# Reshaping a nanobody against a Clostridium sardiniense BRCT domain-containing protein

Target sequence: MENNICKNIFDGKVIVFTGTMRESISKMREIAVNYGAKTPKAVSTRTNLVVVGKNPGKKLTKARELRIDVISEDEFWEKLSL

Starting nanobody (VHH): QVQLQESGGGLVQPGGSLTLSCAASGYTDDIPIIGWFRQAPGKENEGVAAIIVPVGYTTYADSVKGRFTISRDNAKDTVYLRMNSLKPEDTAIYYCASVELGPGGGPPQLYWGQGTQVTVSS

This is the structural model for those sequences.
Amino acid sequence: MENNICKNIFDGKVIVFTGTMRESISKMREIAVNYGAKTPKAVSTRTNLVVVGKNPGKKLTKARELRIDVISEDEFWEKLSL
Amino acid sequence: QVQLQESGGGLVQPGGSLTLSCAASGYTDDIPIIGWFRQAPGKENEGVAAIIVPVGYTTYADSVKGRFTISRDNAKDTVYLRMNSLKPEDTAIYYCASVELGPGGGPPQLYWGQGTQVTVSS
Repeated sequence: MENNICKNIFDGKVIVFTGTMRESISKMREIAVNYGAKTPKAVSTRTNLVVVGKNPGKKLTKARELRIDVISEDEFWEKLSL
Repeated sequence: QVQLQESGGGLVQPGGSLTLSCAASGYTDDIPIIGWFRQAPGKENEGVAAIIVPVGYTTYADSVKGRFTISRDNAKDTVYLRMNSLKPEDTAIYYCASVELGPGGGPPQLYWGQGTQVTVSS
């Protein structure tokens, strides 16, 4: 019996976090790494996903320029759910 | 080691309510995910609801949104699933499940309870 919780759902993904969230950015990055992600601080052409909280600043602008997928903090938690 | 024990299952009429409990202990991670899955006869196991502890984010399967509520009592280390407006389609064995994050970026570990039967019938 398998479900999505057991999978490394972010395996191979490079994820950048920005803005104010319900957890510290450091903790958000730690969680993502446990699900297979790499979590550099800067947005680059290698970035697959940017997760935004409140007031995300220049990292969101860069993500849009590079056409990187952007999701909200709530969408990030939804991906971790059942 | 995480241990999970469900309770609160039973027989209820359509439109009725029932609250399931999951006593959870033995966490070694800062942010466990605790949730409920269910398996009806002849059907695949499906996720029902989850809460991410301690941030409190909750999620629900579309089929139960608006009827079921997951909540947590930190003082008792207990997670609840309040089920309202129950339908025959909700009949299943309900399992509490928990995810403990792996050390050093290892894969998450999934733990299951023993299950509790919920039957919704006239």

The target is a BRCT domain-containing protein from Clostridium sardiniense, possibly just one domain of it. The site spans its N-terminal loop (Met1 to Lys7), Arg22 and Glu23, a helical face from Lys27 to Tyr35, and the C-terminal helix and tail (Glu73 to Leu82).

All structures and binding outcomes here are computed, with no experimental backing. Each design is made from, and compared with, the best one so far, called the parent. Nanobody residues are numbered sequentially, and CDR1, CDR2 and CDR3 are its binding loops.

## 1. Gly105 to Ser

Gly105 lies in CDR3 of the starting nanobody, which has no reliably modelled position on the target. If it is swapped for Ser, the binder is predicted to bind about as strongly as before.

The placement stays uncertain, so a small hydroxyl here seems to offer no anchor. The starting sequence remains the parent.

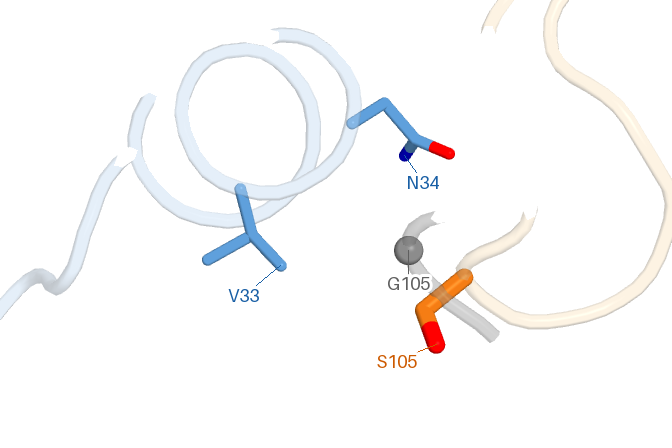
Gly105 to Ser near target Val33 and Asn34, with the old side chain in gray, the new one in orange and target residues in blue, as in all close-ups. In every panel, a dashed line is a polar contact in that particular model; a bond that most other predictions lack is treated as absent in the text.

## 2. Gly102 to Gln and Leu110 to Asp

Consider two more CDR3 swaps, Gly102 to Gln and Leu110 to Asp, at positions with no dependable contacts yet. Together they help predicted binding.

The nanobody now settles into a defined pose. The backbone of Gln102 hydrogen-bonds to target Asn34, and Asp110 forms a salt bridge with target Lys7. Pairing opposite charges plausibly helps locate the loop, although either swap could be responsible. Both carry forward into the new parent.

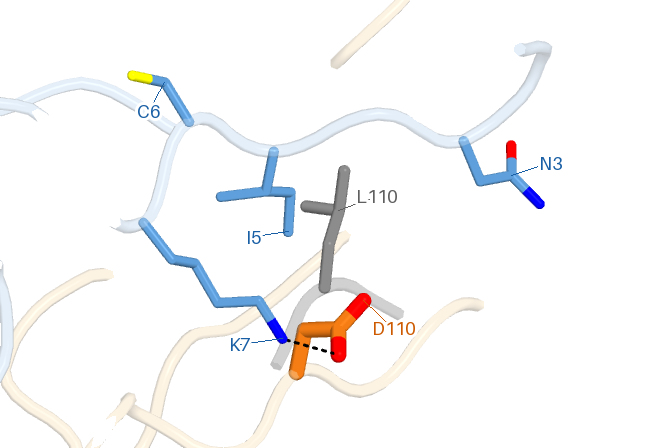
Leu110 to Asp beside target Asn3, Ile5, Cys6 and Lys7.

## 3. Val53 to Ile and Tyr57 to Pro

In CDR2, Val53 has no consistent target contact, while Tyr57 rests against target Trp77 and Glu78 and hydrogen-bonds to the latter. Put simply, swapping them for Ile and Pro makes the binder stick less tightly in the model.

Ile53 finds no steady partner, and Pro57 retains only Trp77. Binder Val55 trades target Trp77 for Glu23, Ile52 leaves target Leu80, and Pro108 loses its backbone bond to target Lys7. Losing the broad aromatic ring is a likely cause, but the swaps are not separated. The parent stays.

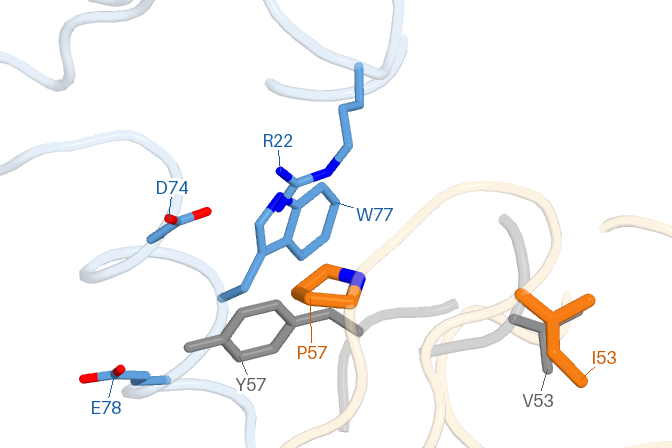
Tyr57 to Pro and Val53 to Ile, with target Arg22, Asp74, Trp77 and Glu78.

## 4. Gly35 to Glu

Gly35, in CDR1, just brushes the target's last residue, Leu82. The predicted outcome of swapping it for Glu is a large loss of affinity.

No reliable pose survives. Glycine has no side chain, so Glu probably crowds a tight space and brings charge next to a hydrophobic residue. The swap is dropped.

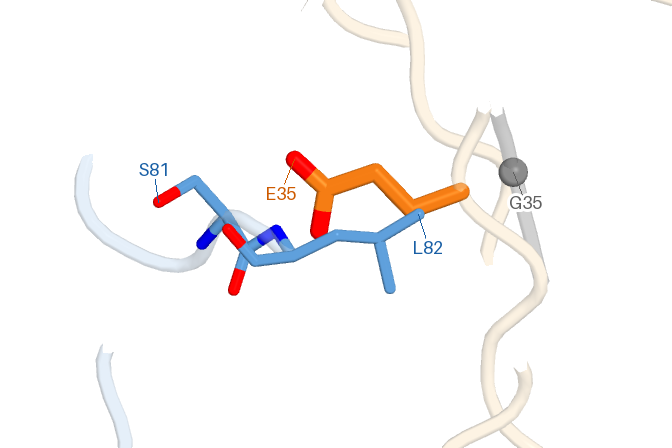
Gly35 to Glu, laid onto the parent's pose near target Ser81 and Leu82.

## 5. Gly35 to Ile and Pro108 to Trp

Gly35 again starts at the edge of target Leu82. Pro108, in CDR3, nestles against target Lys7, Asn34 and Tyr35, with a backbone hydrogen bond to Lys7. If they become Ile and Trp respectively, the binder is expected to bind far less strongly.

The model can no longer place it with confidence. Both swaps add bulk, and either could be at fault, though limited room at position 35 would fit the Glu result too. Neither is kept.

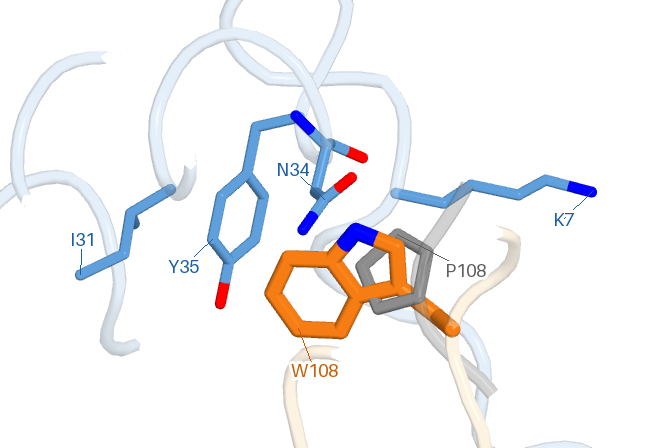
Pro108 to Trp among target Lys7, Ile31, Asn34 and Tyr35.

## 6. Pro108 to Thr

Now take Pro108 to Thr alone, at the same spot against target Lys7, Asn34 and Tyr35. It hurts predicted binding.

The pose becomes uncertain even though Thr is close to Pro in size. Proline's ring restricts the backbone, so it may hold CDR3 in a shape that fits here, which neither Thr nor Trp would enforce. The parent keeps Pro108.

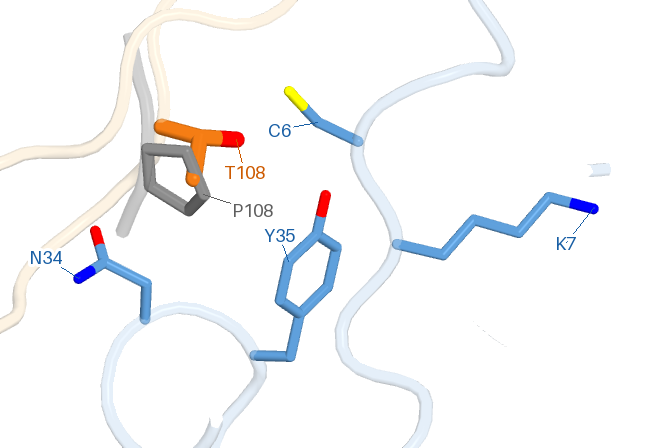
Pro108 to Thr near target Cys6, Lys7, Asn34 and Tyr35.

## 7. Pro107 to Val and Asp110 to Ser

In CDR3, Pro107 grazes target Asn34 and Asp110 pairs with target Lys7. Swapping them for Val and Ser makes the modelled binder stick less tightly.

There is no dependable pose to inspect. Ser removes the negative charge facing Lys7, while Val changes the loop's backbone preferences, and either might unsettle it. The parent is unchanged.

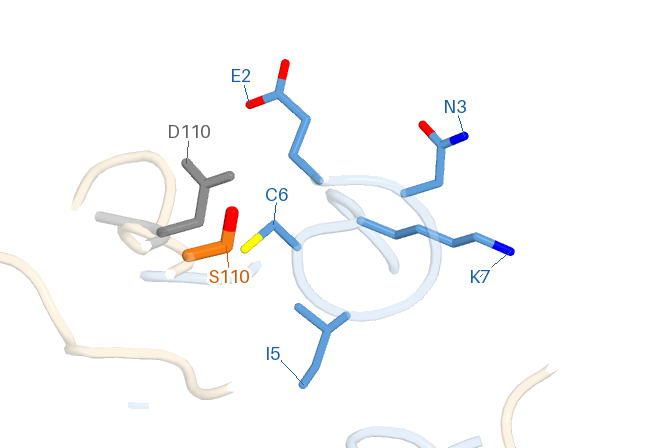
Asp110 to Ser beside target Asn3, Ile5 and Lys7.

## 8. Ile34 to Pro and Gly106 to Asp

Binder Ile34, in CDR1, makes only glancing contact with target Leu82, as Gly106 in CDR3 does with target Asn34. With Pro at 34 and Asp at 106, the prediction is a large drop in affinity.

The defined pose disappears. Such light contacts hardly explain this, so backbone shape is a likelier cause: Pro can disrupt a strand, and replacing Gly can strain a turn. Both swaps are discarded.

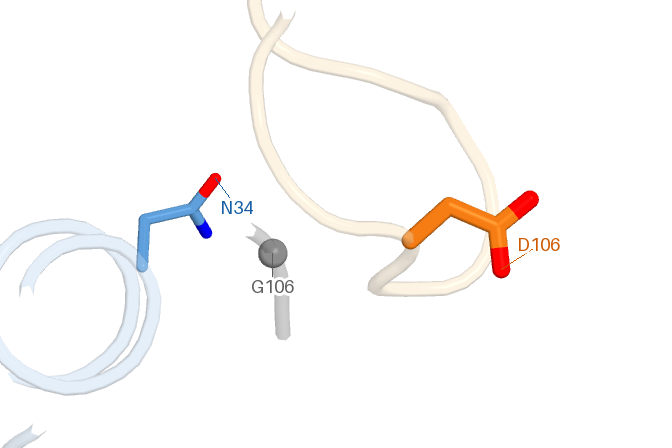
Gly106 to Asp, laid onto the parent's pose beside target Asn34.

## 9. Pro32 to Leu

Pro32, in CDR1, has no lasting contact with the target. If it is swapped for Leu, the binder is predicted to bind more strongly.

Leu32 makes no steady contact either. Elsewhere, binder Asn45 meets target Met1, Val55 reaches target Glu23, and Thr59 hydrogen-bonds to target Ser81, while the Ile52 contact with target Leu80 and the Pro108 bond to target Lys7 lapse. The benefit looks indirect, perhaps from letting CDR1 relax. This design becomes the parent.

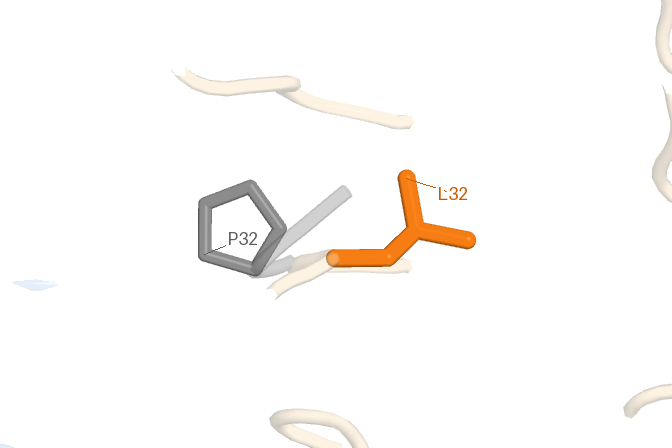
Pro32 to Leu, with no target residue close enough to be drawn.

## 10. Asp110 to Glu

In this parent, Asp110 hydrogen-bonds to target Asn3 and lies against Lys7, forming a salt bridge. Lengthening it to Glu leaves predicted binding essentially unchanged.

Glu110 gives up those partners, instead bonding to the backbone of target Ile5 and touching Ile5 and Cys6. Binder Val99 also meets Cys6, while Asn45 loses a bond to the backbone of target Glu2. The N-terminal loop apparently offers an acidic side chain alternative arrangements. Asp110 stays.

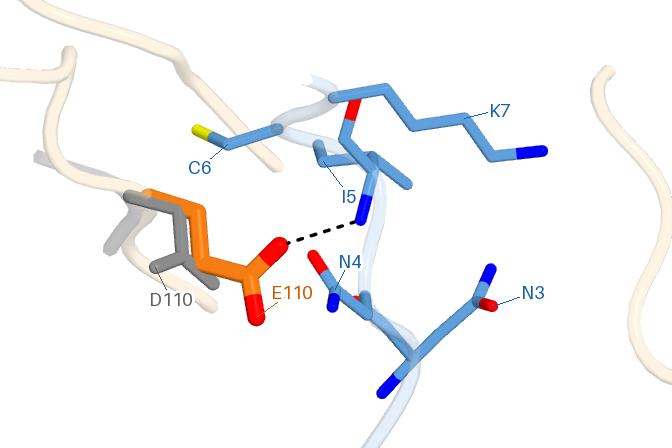
Asp110 to Glu along target Asn3 to Lys7.

## 11. Ile33 to Arg

Ile33, in CDR1, makes hydrophobic contact with target Leu80 and Leu82. Swapping it for Arg makes the binder stick far more tightly in the prediction.

Arg33 hydrogen-bonds to target Asn3 and to the backbone of Leu80 and Ser81, and rests on Ser81. Its long side chain and branched tip thus link both ends of the target chain, probably exploiting the free carbonyls typical of a helix's end.

Binder Ile52 regains target Leu80 and Pro108 its bond to target Lys7. Phe37 and Val99 leave target Ile5, and Thr59 loses its bond to target Ser81. Arg33 joins the parent.

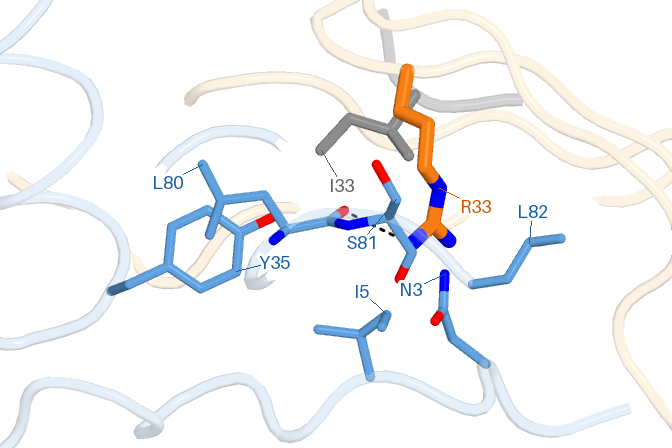
Ile33 to Arg among target Asn3, Leu80, Ser81 and Leu82.

## 12. Tyr57 to Phe

Tyr57 of CDR2 now lies across target Asp74, Trp77 and Glu78, hydrogen-bonding to Glu78. The predicted outcome of a swap to Phe is no real change in affinity.

Phe57 keeps the packing without the hydrogen bond. This suggests that the ring matters more than its hydroxyl, consistent with the earlier Pro57 design. The parent retains Tyr57.

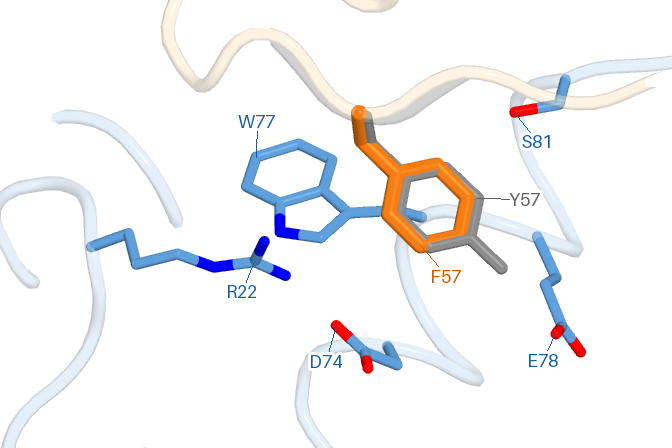
Tyr57 to Phe against target Asp74, Trp77 and Glu78.

## 13. Arg33 to Lys and Val55 to Ile

Arg33 links target Asn3 with Leu80 and Ser81, while Val55 in CDR2 sits against target Arg22, Glu23 and Trp77. If they are swapped for Lys and Ile, the binder is expected to bind less strongly.

Lys33 keeps only the backbone bond to Leu80, and Ile55 loses Glu23. Binder Pro54 picks up Glu23 and Leu101 meets target Glu30, but Phe37 leaves target Leu82 and Tyr57 leaves target Asp74. Positive charge alone may not replace arginine's spread of hydrogen bonds, though Ile55 could share the blame. The parent stands.

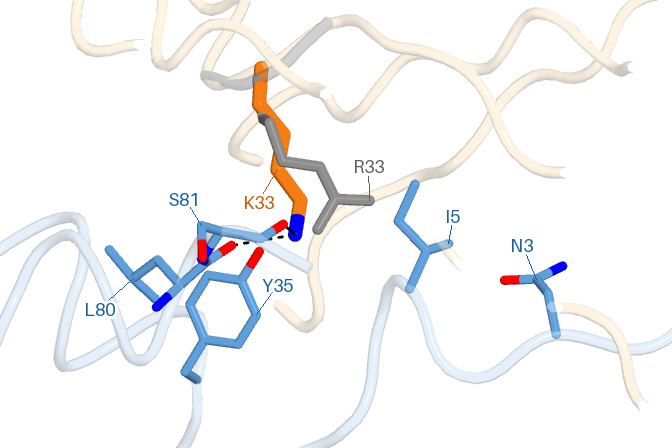
Arg33 to Lys near target Asn3, Leu80 and Ser81.

## 14. Leu32 to Trp and Ile52 to Lys

In the current parent, Leu32 has come to rest on target Ile31 and Tyr35, and Ile52 of CDR2 on target Trp77 and Leu80. Consider Trp at 32 together with Lys at 52. The pair severely hurts predicted binding.

The nanobody loses its well-defined placement. Trp may be too large for its spot, and Lys puts charge against a hydrophobic patch, but their effects cannot be told apart. Neither carries forward.

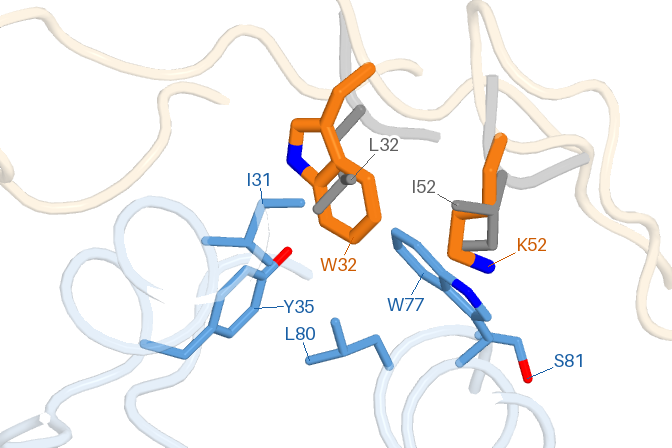
Leu32 to Trp and Ile52 to Lys, with target Ile31, Tyr35, Trp77 and Leu80.

## 15. Arg33 to Phe

Arg33 again starts with hydrogen bonds to target Asn3 and the Leu80 and Ser81 backbone. Put simply, swapping it for Phe loosens the predicted grip.

Phe33 leans on target Ser81 and Leu82 without those bonds. Binder Asp30 gains a salt bridge with target Lys27, and Phe37 and Val99 return to target Ile5, while Pro108 loses its bond to target Lys7. As with Ile, hydrophobic packing seems a poor substitute for arginine's polar network. Arg33 is retained.

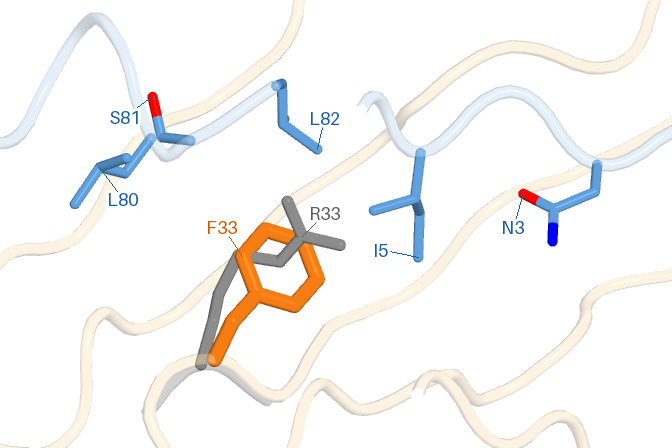
Arg33 to Phe near target Asn3, Leu80, Ser81 and Leu82.

## 16. Pro107 to Gly

Pro107, in CDR3, skims target Lys7 and Asn34. For a swap to Gly, the prediction is about the same affinity.

The backbone of Gly107 hydrogen-bonds to Asn34, while Lys7 loses its bond to binder Pro108 and its salt bridge with Asp110. The more flexible loop appears to exchange contacts evenly, so that salt bridge may not be essential. The parent keeps Pro107.

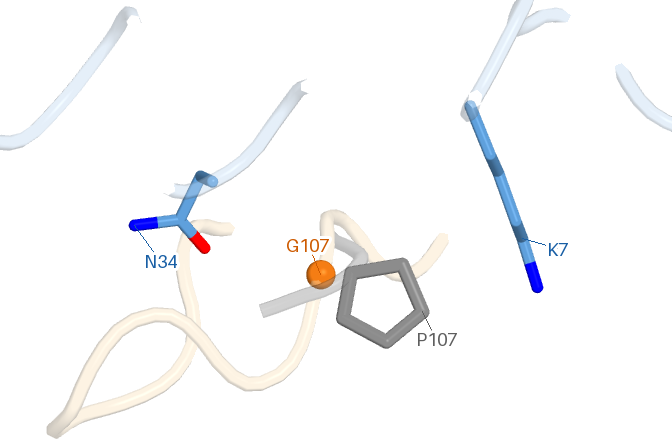
Pro107 to Gly beside target Lys7 and Asn34.

## 17. Asp110 to Leu

Asp110 touches and hydrogen-bonds to target Asn3 and pairs with Lys7. If it reverts to the starting Leu, the binder is predicted to bind less strongly.

Leu110 rests on target Asn4 and makes a backbone-to-backbone bond with it. Binder Val99 meets target Cys6, Pro107 meets Ile5, and the Pro108 backbone bonds to Cys6 instead of Lys7, while Phe37 leaves target Leu82. Since Glu is tolerated here, an acidic side chain seems to suit this polar loop better than a hydrophobic one. The swap is not kept.

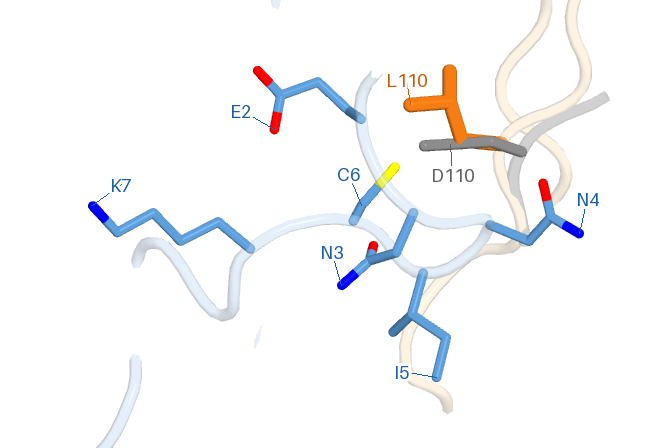
Asp110 to Leu along target Glu2 to Lys7.

## What this target wants

The best is design 11, which carries Pro32 to Leu, Ile33 to Arg, Gly102 to Gln and Leu110 to Asp. It has a confidently modelled interface and is predicted to bind far better than the start.

Final sequence: QVQLQESGGGLVQPGGSLTLSCAASGYTDDILRIGWFRQAPGKENEGVAAIIVPVGYTTYADSVKGRFTISRDNAKDTVYLRMNSLKPEDTAIYYCASVELQPGGGPPQDYWGQGTQVTVSS

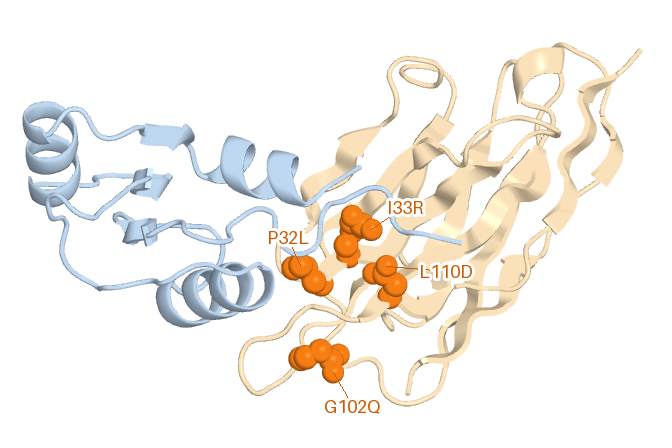
The final complex, with the target in pale blue, the binder in pale orange and side chains that differ from the start as orange spheres.

The predictions favor Arg at binder position 33, linking target Asn3 to the backbone of Leu80 and Ser81. In CDR2 they favor an aromatic ring at 57, either Tyr or Phe, with hydrophobic Ile52 and Val55 gathered around target Trp77. Leu32 and Leu101 cover target Ile31.

In CDR3, they favor Pro108 against target Lys7, Asn34 and Tyr35, and Asp or Glu at 110 facing the N-terminal loop. Gln102 bonds to Asn34 through its backbone, but its own contribution is never isolated. Framework residues complete the interface, with Phe37 on target Asn4 and Leu82, and Asn45, Tyr95 and Trp112 around target Met1.

The predictions argue against hydrophobic side chains at 33 or 110, replacing Pro108, and adding bulk or charge at Gly35. Lys33, Pro34, Trp32, Lys52, Pro57 and Asp106 also warrant caution, though each appears only alongside another swap.